# Tuning a nanobody against a Nostoc tetratricopeptide repeat protein

The starting design is a 120-residue nanobody that lays its three binding loops, CDR1 to CDR3, across the helices and C-terminal tail of a tetratricopeptide repeat protein from Nostoc. All structures and binding changes described here are computed predictions, not laboratory observations.

Target sequence: MASAKEFFQKGREFDIEGQHQGAIAEYTRAIKLAPNYVEAYFYRGNAIALEGQPQKGIEDLQKAAAILESQGQSEWAAAMRQQEEIIREGIQDGEF

Starting design: QLQLVETGGGLVKPGGSLRLSCVVSGFTSRFYYDAWVRQAPGKELEWVSDIYSRSRLPYYADSVKGRFTISTDNAKNTLYLQMSSLKPEDTAVYYCARVEVRRGIKRYYWGQGTQVTVSS

Here is the predicted structure of the unmutated complex.
């Protein structure tokens, strides 16, 4: 039986190979097993944006930031919100 | 057109260090990620590391974790790979790559590669 980390690592393999939809599926499986898996939200959010759904990707980054804030990890939460802003800039520039 | 040019390869002894640079020129979107990919002689491409634009959360292959560091200097449009504790199995051609989405189209860009040889 695969763990959340094993699903996450499989998602990274798909992302690296340019198979971003497959990556999204694997990150989703990781999140189902571990609902506070910050890295899975971060990479799923970015992969969703790469696949042309940047608003949906932002939701995952907001979730990652909220988890980190609840854990007192304010510097890492700010990093998630910076990635969110990068995606918003791309939306404003018509990149997606 | 986006162009990527790797530099910094060379011959180094086991245990040594080397820093690769990848200079990016041309227009790019605000949302992208950069990667280092290598190909050893007779082997398939291996993804080494990647990082999203301005992110503080890099990814590393297990084979290089703890020995290699990816970083960026956005003012110089340059991606780096700092390699330390080099091993003969790190011998490969190293490529930088960028994946971006621009005007709804996902695009992949690759450099020409730079040779790294780790040998006694």
């Amino acid at each position: 039986m695969a763990s959340a980390k094993e699903f996450f690592q499989k998602g990274r393999e798909f992302d690296i190979e340019g198979q971003h939809q497959g990556a999204i599926a694997e990150y989703t499986r990781a999140i189902k097993l571990a609902p506070n898996y910050v890295e899975a939200y971060f990479y799923r959010g970015n992969a969703i944006a790469l696949e042309g759904q940047p608003q949906k990707g932002i939701e995952d980054l907001q979730k990652a930031a909220a988890i980190l804030e609840s854990q007192g990890q304010s510097e890492w939460a700010a990093a998630m919100r910076q990635q969110e802003e990068i995606i918003r800039e791309g939306i404003q520039d018509g990149e997606f | 057109q986006l162009q990527l040019v790797e530099t910094g390869g060379g011959l180094v002894k086991p245990g040594g260090s080397l820093r690769l640079s990848c200079v990016v020129s041309g227009f790019t979107s605000r949302f992208y990620y950069d990667a280092w990919v290598r190909q050893a002689p007779g082997k398939e491409l291996e993804w080494v590391s990647d990082i999203y634009s301005r992110s503080r959360l890099p990814y590393y292959a297990d084979s290089v974790k703890g020995r290699f560091t990816i970083s960026t200097d956005n003012a110089k449009n340059t991606l780096y790979l700092q390699m330390s504790s080099l091993k003969p199995e790190d011998t490969a051609v190293y490529y930088c790559a960028r994946v971006e989405v621009r005007r709804g189209i996902k695009r992949y860009y690759w450099g020409q590669g730079t040779q790294v040889t780790v040998s006694s």

Numbering is sequential along each chain and follows no antibody scheme. In CDR1, binder F31 nestles among target N46, A49, L50, I86, I87 and F96, while binder R30 forms salt bridges with target E89 and D93. In CDR2, binder Y52, L57 and Y59 cover a patch that includes target F42, Y43 and W76, and binder D50 pairs with target R12. In CDR3, the backbone of binder R103 and G104 hydrogen-bonds to that of target E95.

Each step makes substitutions in the working design, the best binder so far.

## Step 1: V101->I

For V101->I, predicted binding to the target is about steady. Binder V101, in CDR3, rests against target F96, and the longer isoleucine also reaches target L50. The added hydrophobic contact brings no clear benefit, so the working design keeps valine.

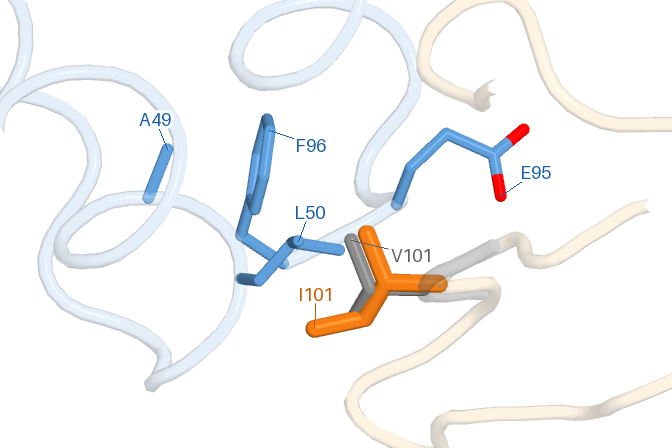
V101->I beside target A49, L50, E95 and F96, with the old side chain gray, the new one orange and target residues blue. Throughout, dashed lines are the polar contacts of just the one model drawn; the text counts only contacts that most of the models share.

## Step 2: R30->N, Y52->N and R56->G

Due to R30->N, Y52->N and R56->G, the modelled interaction is severely undermined. In CDR1, N30 gives up the salt bridges to target E89 and D93. In CDR2, N52 trades the ring's contacts with target F42, Y43, N46 and L50 for a hydrogen bond to target Q83, and G56 loses touch with target A79.

Removing a large ring from a partly aromatic surface is a plausible cause, although the three effects cannot be separated. None of the substitutions is kept.

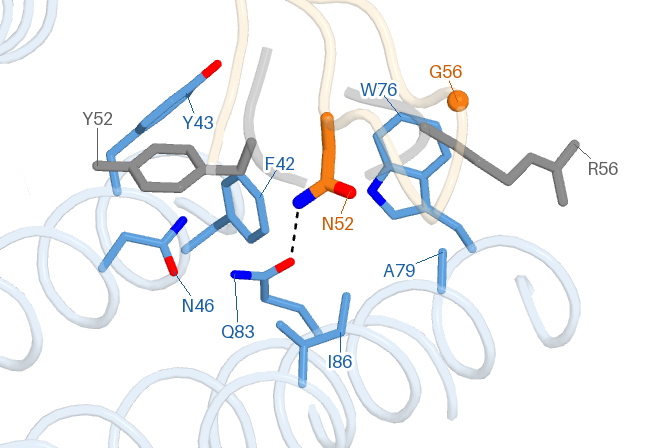
Y52->N and R56->G with target residues including F42, Y43, N46, A79 and Q83.

## Step 3: R30->K

R30->K leaves predicted binding essentially unchanged. Lysine preserves the positive charge and the salt bridge to target D93, but lets go of target E89. Elsewhere, binder S55 meets target Q83 and binder D62 hydrogen-bonds to target Q9. Either the lost bridge matters little or such new contacts offset it. The working design keeps R30.

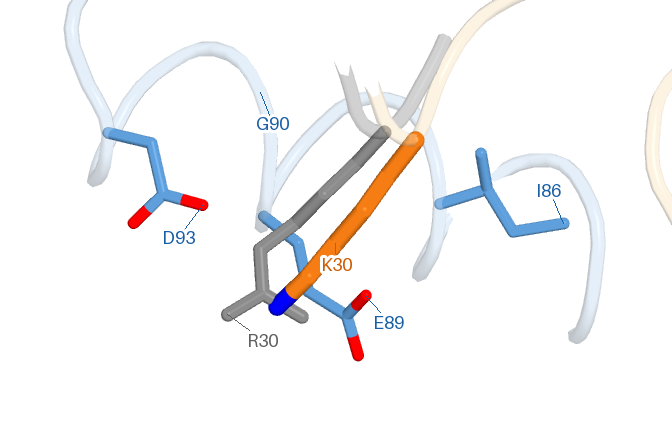
R30->K beside target I86, E89, G90 and D93.

## Step 4: Y52->R, R54->D and G104->Y

After Y52->R, R54->D and G104->Y, the binder is expected to show a large loss in affinity relative to the working design. It cannot be placed reliably on the target, so only the old contacts offer clues.

In CDR2, R52 brings charge to where a ring meets target F42 and Y43, and D54 reverses a charge that pairs with target E89. In CDR3, replacing glycine may disturb the backbone pairing with target E95. Any of these could contribute, and the set is dropped.

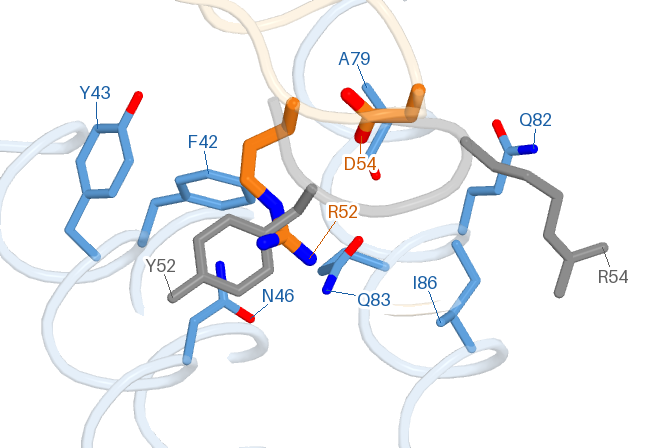
Y52->R and R54->D with target residues including F42, Y43, N46, Q82 and I86.

## Step 5: R54->Q

Modelling R54->Q suggests roughly unchanged binding to the target. Glutamine loses the salt bridge to target E89, but still lies against target I86, and its backbone hydrogen-bonds to target Q82. The positive charge seems dispensable here, as often happens when water competes for a salt bridge. With no clear gain, R54 stays.

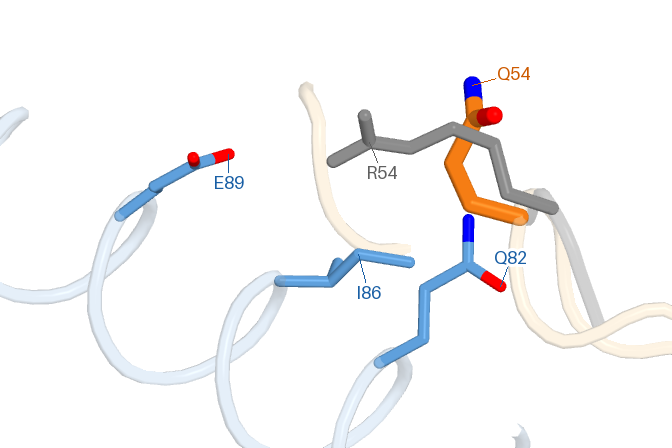
R54->Q beside target Q82, I86 and E89.

## Step 6: F31->S

For F31->S, predicted binding is far lower. The phenylalanine in CDR1 fills a mostly hydrophobic pocket lined by target L50, I86, I87 and F96, and with serine no dependable bound arrangement emerges. Because this substitution comes alone, the loss belongs to position 31. A small polar side chain probably leaves the pocket unfilled. F31 is retained.

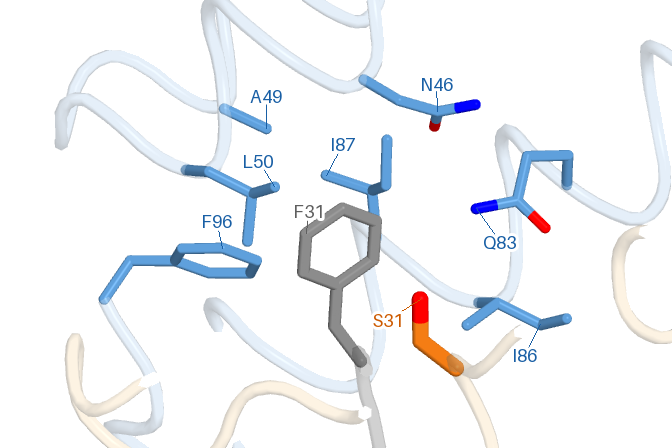
F31->S with target residues including N46, L50, I86, I87 and F96.

## Step 7: S29->F, F31->L and Y108->W

Due to S29->F, F31->L and Y108->W, the computed interaction is undermined. In CDR1, F29 loses serine's contact with target E95, and L31 reaches target L50 and F96 but not the rest of the pocket. In CDR3, W108 touches target G18 and H20 but lacks tyrosine's hydrogen bond to the G18 backbone.

An underfilled pocket would agree with step 6, though the other substitutions may share the cost. The working design stays as it is.

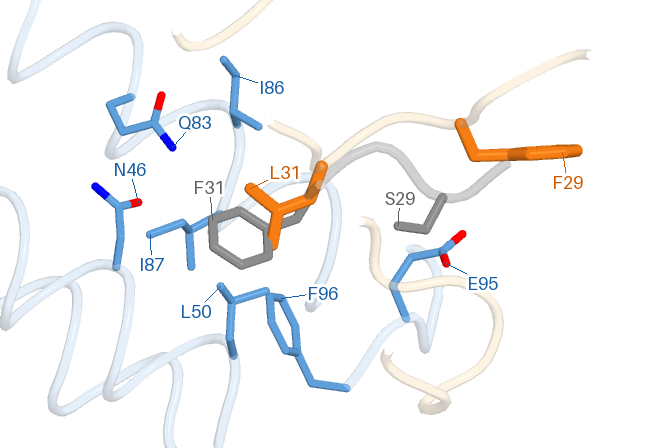
F31->L and S29->F with target residues including L50, I86, I87, E95 and F96.

## Step 8: F31->Y, Y52->H and V101->Y

Together, F31->Y, Y52->H and V101->Y greatly weaken predicted binding, and there is no trustworthy complex to inspect. Judging from the old contacts, binder Y31 adds a hydroxyl to a largely nonpolar pocket, H52 offers target F42 and Y43 a smaller, more polar ring, and binder Y101 may crowd target F96. Which matters most is unresolved, and all three are discarded.

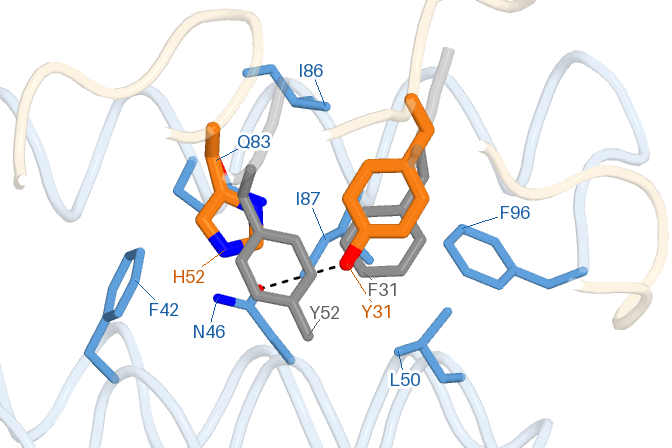
F31->Y and Y52->H with target residues including F42, N46, L50, I86 and F96.

## Step 9: L57->I

After L57->I, expected affinity is about on a par with the working design. This CDR2 residue lies against target F42, W76 and M80, and isoleucine keeps those neighbours while adding target A79. The hydrophobic patch appears to accept either branching pattern. L57 remains.

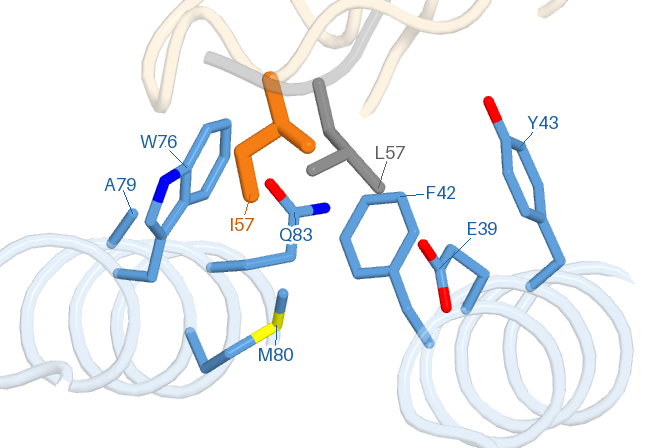
L57->I with target residues including F42, W76, A79 and M80.

## Step 10: S29->P

Modelling S29->P suggests better binding to the target. Direct contact does not explain it, since proline only grazes target E95, against which serine rests. Farther away, binder K106 gains contact with target L50 and binder Y108 with target H20, while binder Y33 loses its hydrogen bond to the backbone of target D15.

Proline restricts backbone rotation, so it may hold CDR1 in a shape suited to binding. P29 enters the working design.

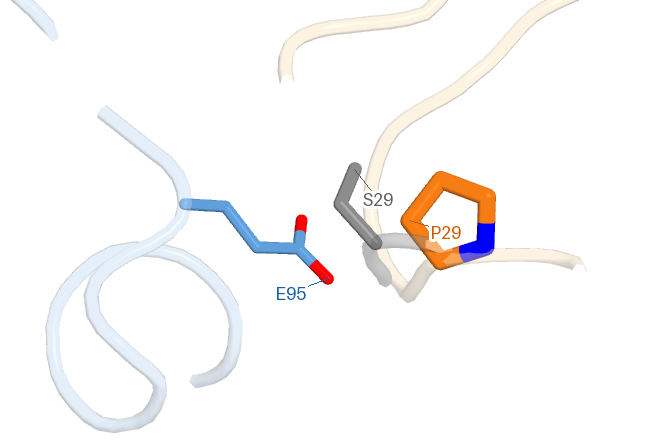
S29->P beside target E95.

## Step 11: R30->N, P58->K and V101->T

For R30->N, P58->K and V101->T, predicted binding is higher. Binder N30 exchanges the salt bridges to target E89 and D93 for hydrogen bonds to target D93 and E95. Binder T101 stays against target F96, leaves target L50 and hydrogen-bonds to the backbone of target E95, which valine's side chain cannot do. Position 58, in CDR2, has no lasting target contact before or after.

Short polar side chains seem to suit the target's tail, but no single substitution can take the credit. R30->N also appears in the unfavorable step 2, which shows how little a combined outcome says about each part. All three substitutions are carried forward.

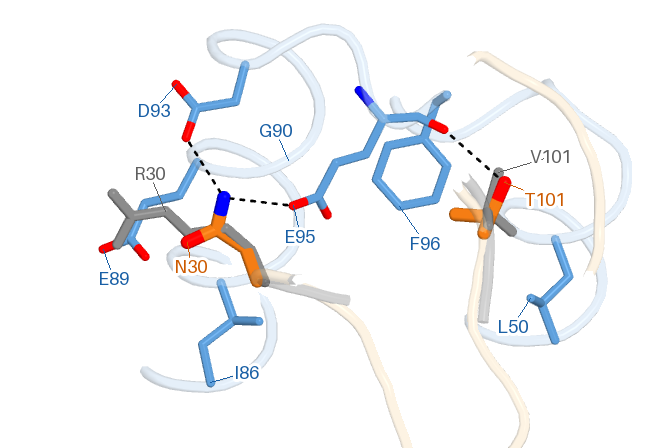
R30->N and V101->T with target residues including L50, E89, D93, E95 and F96.

## Step 12: Y52->F

Due to Y52->F, the modelled interaction is reinforced. In the current working design, binder Y52 touches target F42, Y43, N46 and Q83 and hydrogen-bonds to N46. Phenylalanine loses that bond and the Q83 contact but keeps the rest.

The ring therefore seems to be the useful part. Burying a hydroxyl means stripping water from it, and its hydrogen bond here may not repay that cost. This fits the losses in the combinations containing N, R or H at this position, all of which remove the benzene ring. F52 joins the working design.

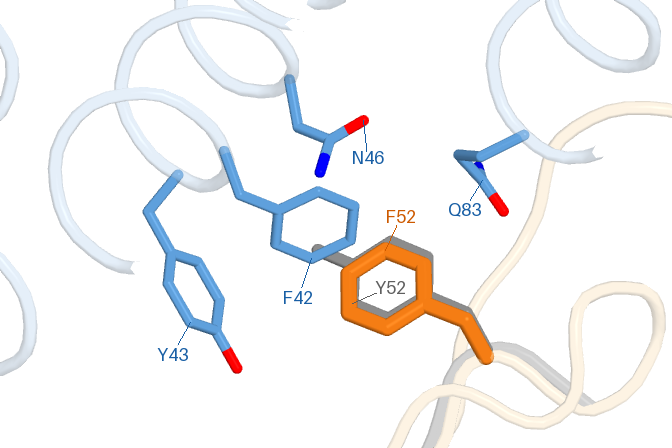
Y52->F beside target F42, Y43, N46 and Q83.

## Step 13: S55->D

S55->D weakens predicted binding. By now, S55 in CDR2 sits against target Q82 and Q83 and hydrogen-bonds to Q83. Aspartate holds none of these contacts, and a new hydrogen bond from binder R56 to target Q82 does not make up the difference. A charged group may be too costly to tuck against this helix. S55 is kept.

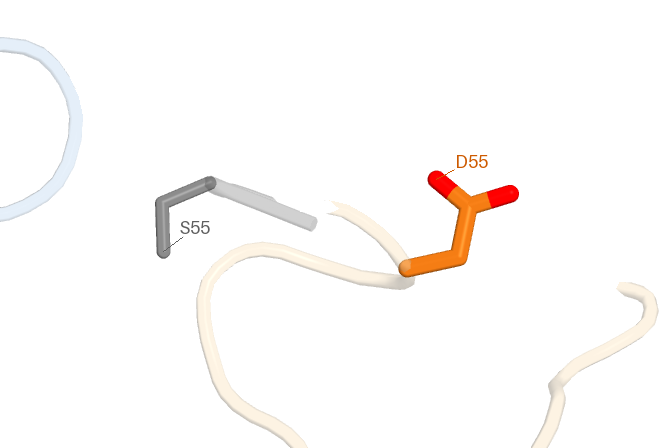
S55->D, with the old binder laid onto the new pose and no target residue near enough to draw.

## Step 14: F31->P

After F31->P, the binder is expected to lose affinity relative to the working design. Proline makes no stable contact with the pocket, and neighbouring N30 loses its hydrogen bond to target D93. Binder Y32 moves against target N46 and L50, perhaps standing in partly for the missing ring. As in step 6, the pocket appears to need a large nonpolar occupant, and F31 stays.

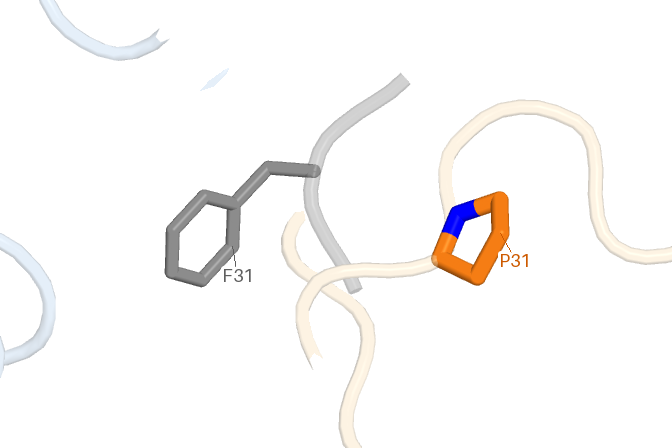
F31->P, with the old binder overlaid on the new pose and no target residue within drawing range.

## Step 15: S55->M

Modelling S55->M suggests much poorer binding. Methionine touches target A79 as well as Q82 and Q83, but the hydrogen bond to Q83 disappears. Binder N30 and T101 also lose their side-chain hydrogen bonds to target E95, so the extra bulk may nudge the binder out of register with the tail. Together with step 13, this points to a site for a small, neutral, polar residue. The working design keeps S55.

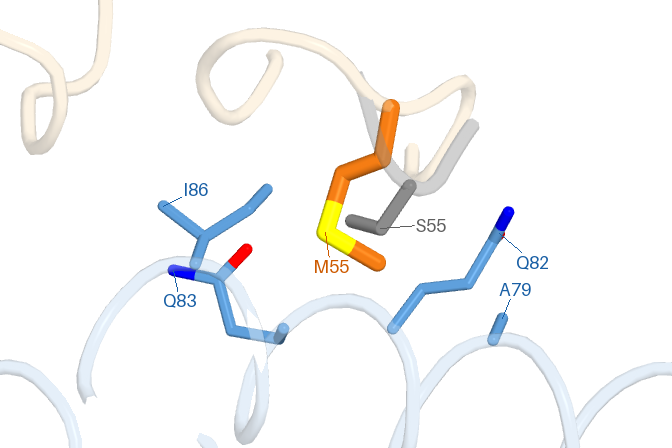
S55->M beside target A79, Q82, Q83 and I86.

## Step 16: P29->A

For P29->A, predicted binding is lower. Position 29 itself loses only a glancing contact with target E95, but binder N30 loses its hydrogen bonds to E95 and its contact with target E89. This supports the idea that proline works by shaping CDR1 and positioning its neighbour. P29 is retained.

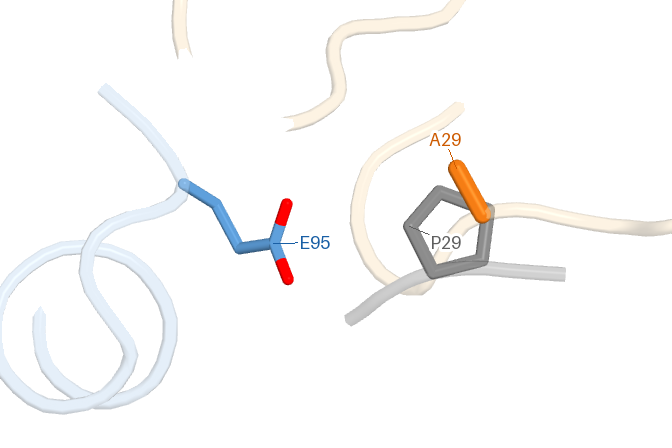
P29->A beside target E95.

## The resulting design

The best design overall comes from step 12 and carries S29->P, R30->N, Y52->F, P58->K and V101->T. It is predicted to bind far better than the starting design, and its interface is modelled with confidence.

Final sequence: QLQLVETGGGLVKPGGSLRLSCVVSGFTPNFYYDAWVRQAPGKELEWVSDIFSRSRLKYYADSVKGRFTISTDNAKNTLYLQMSSLKPEDTAVYYCARVETRRGIKRYYWGQGTQVTVSS

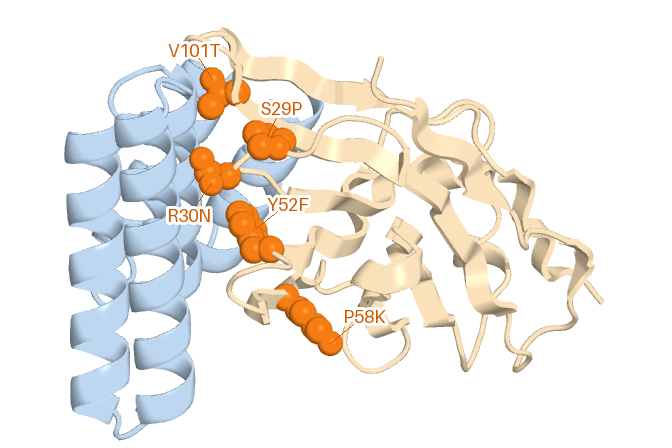
The whole final complex, with the target pale blue, the binder pale orange and side chains that differ from the start as orange spheres.

## What this target wants from a binder

The predictions favor two phenylalanine anchors: binder F31 in the pocket formed by target N46, L50, I86, I87 and F96, and binder F52 against target F42, Y43 and N46. Beside them, either leucine or isoleucine at binder position 57 covers target W76 and M80.

Around this core, they favor compact, neutral hydrogen-bonding residues. Binder S55 fits against target Q83, while binder N30 and T101, adopted as a group with K58, engage the tail at target D93 and E95. Proline is preferred at position 29, probably for loop shape. The salt bridge from binder D50 to target R12 and the CDR3 backbone pairing with target E95 persist, though neither is tested alone. Individual salt bridges to target E89 appear optional.

The predictions argue against removing the ring at binder position 31, placing negative charge or bulk at 55, or giving up the proline at 29. Less certainly, since the evidence comes from combined substitutions, they also disfavor leucine or tyrosine at 31 and asparagine, arginine or histidine at 52.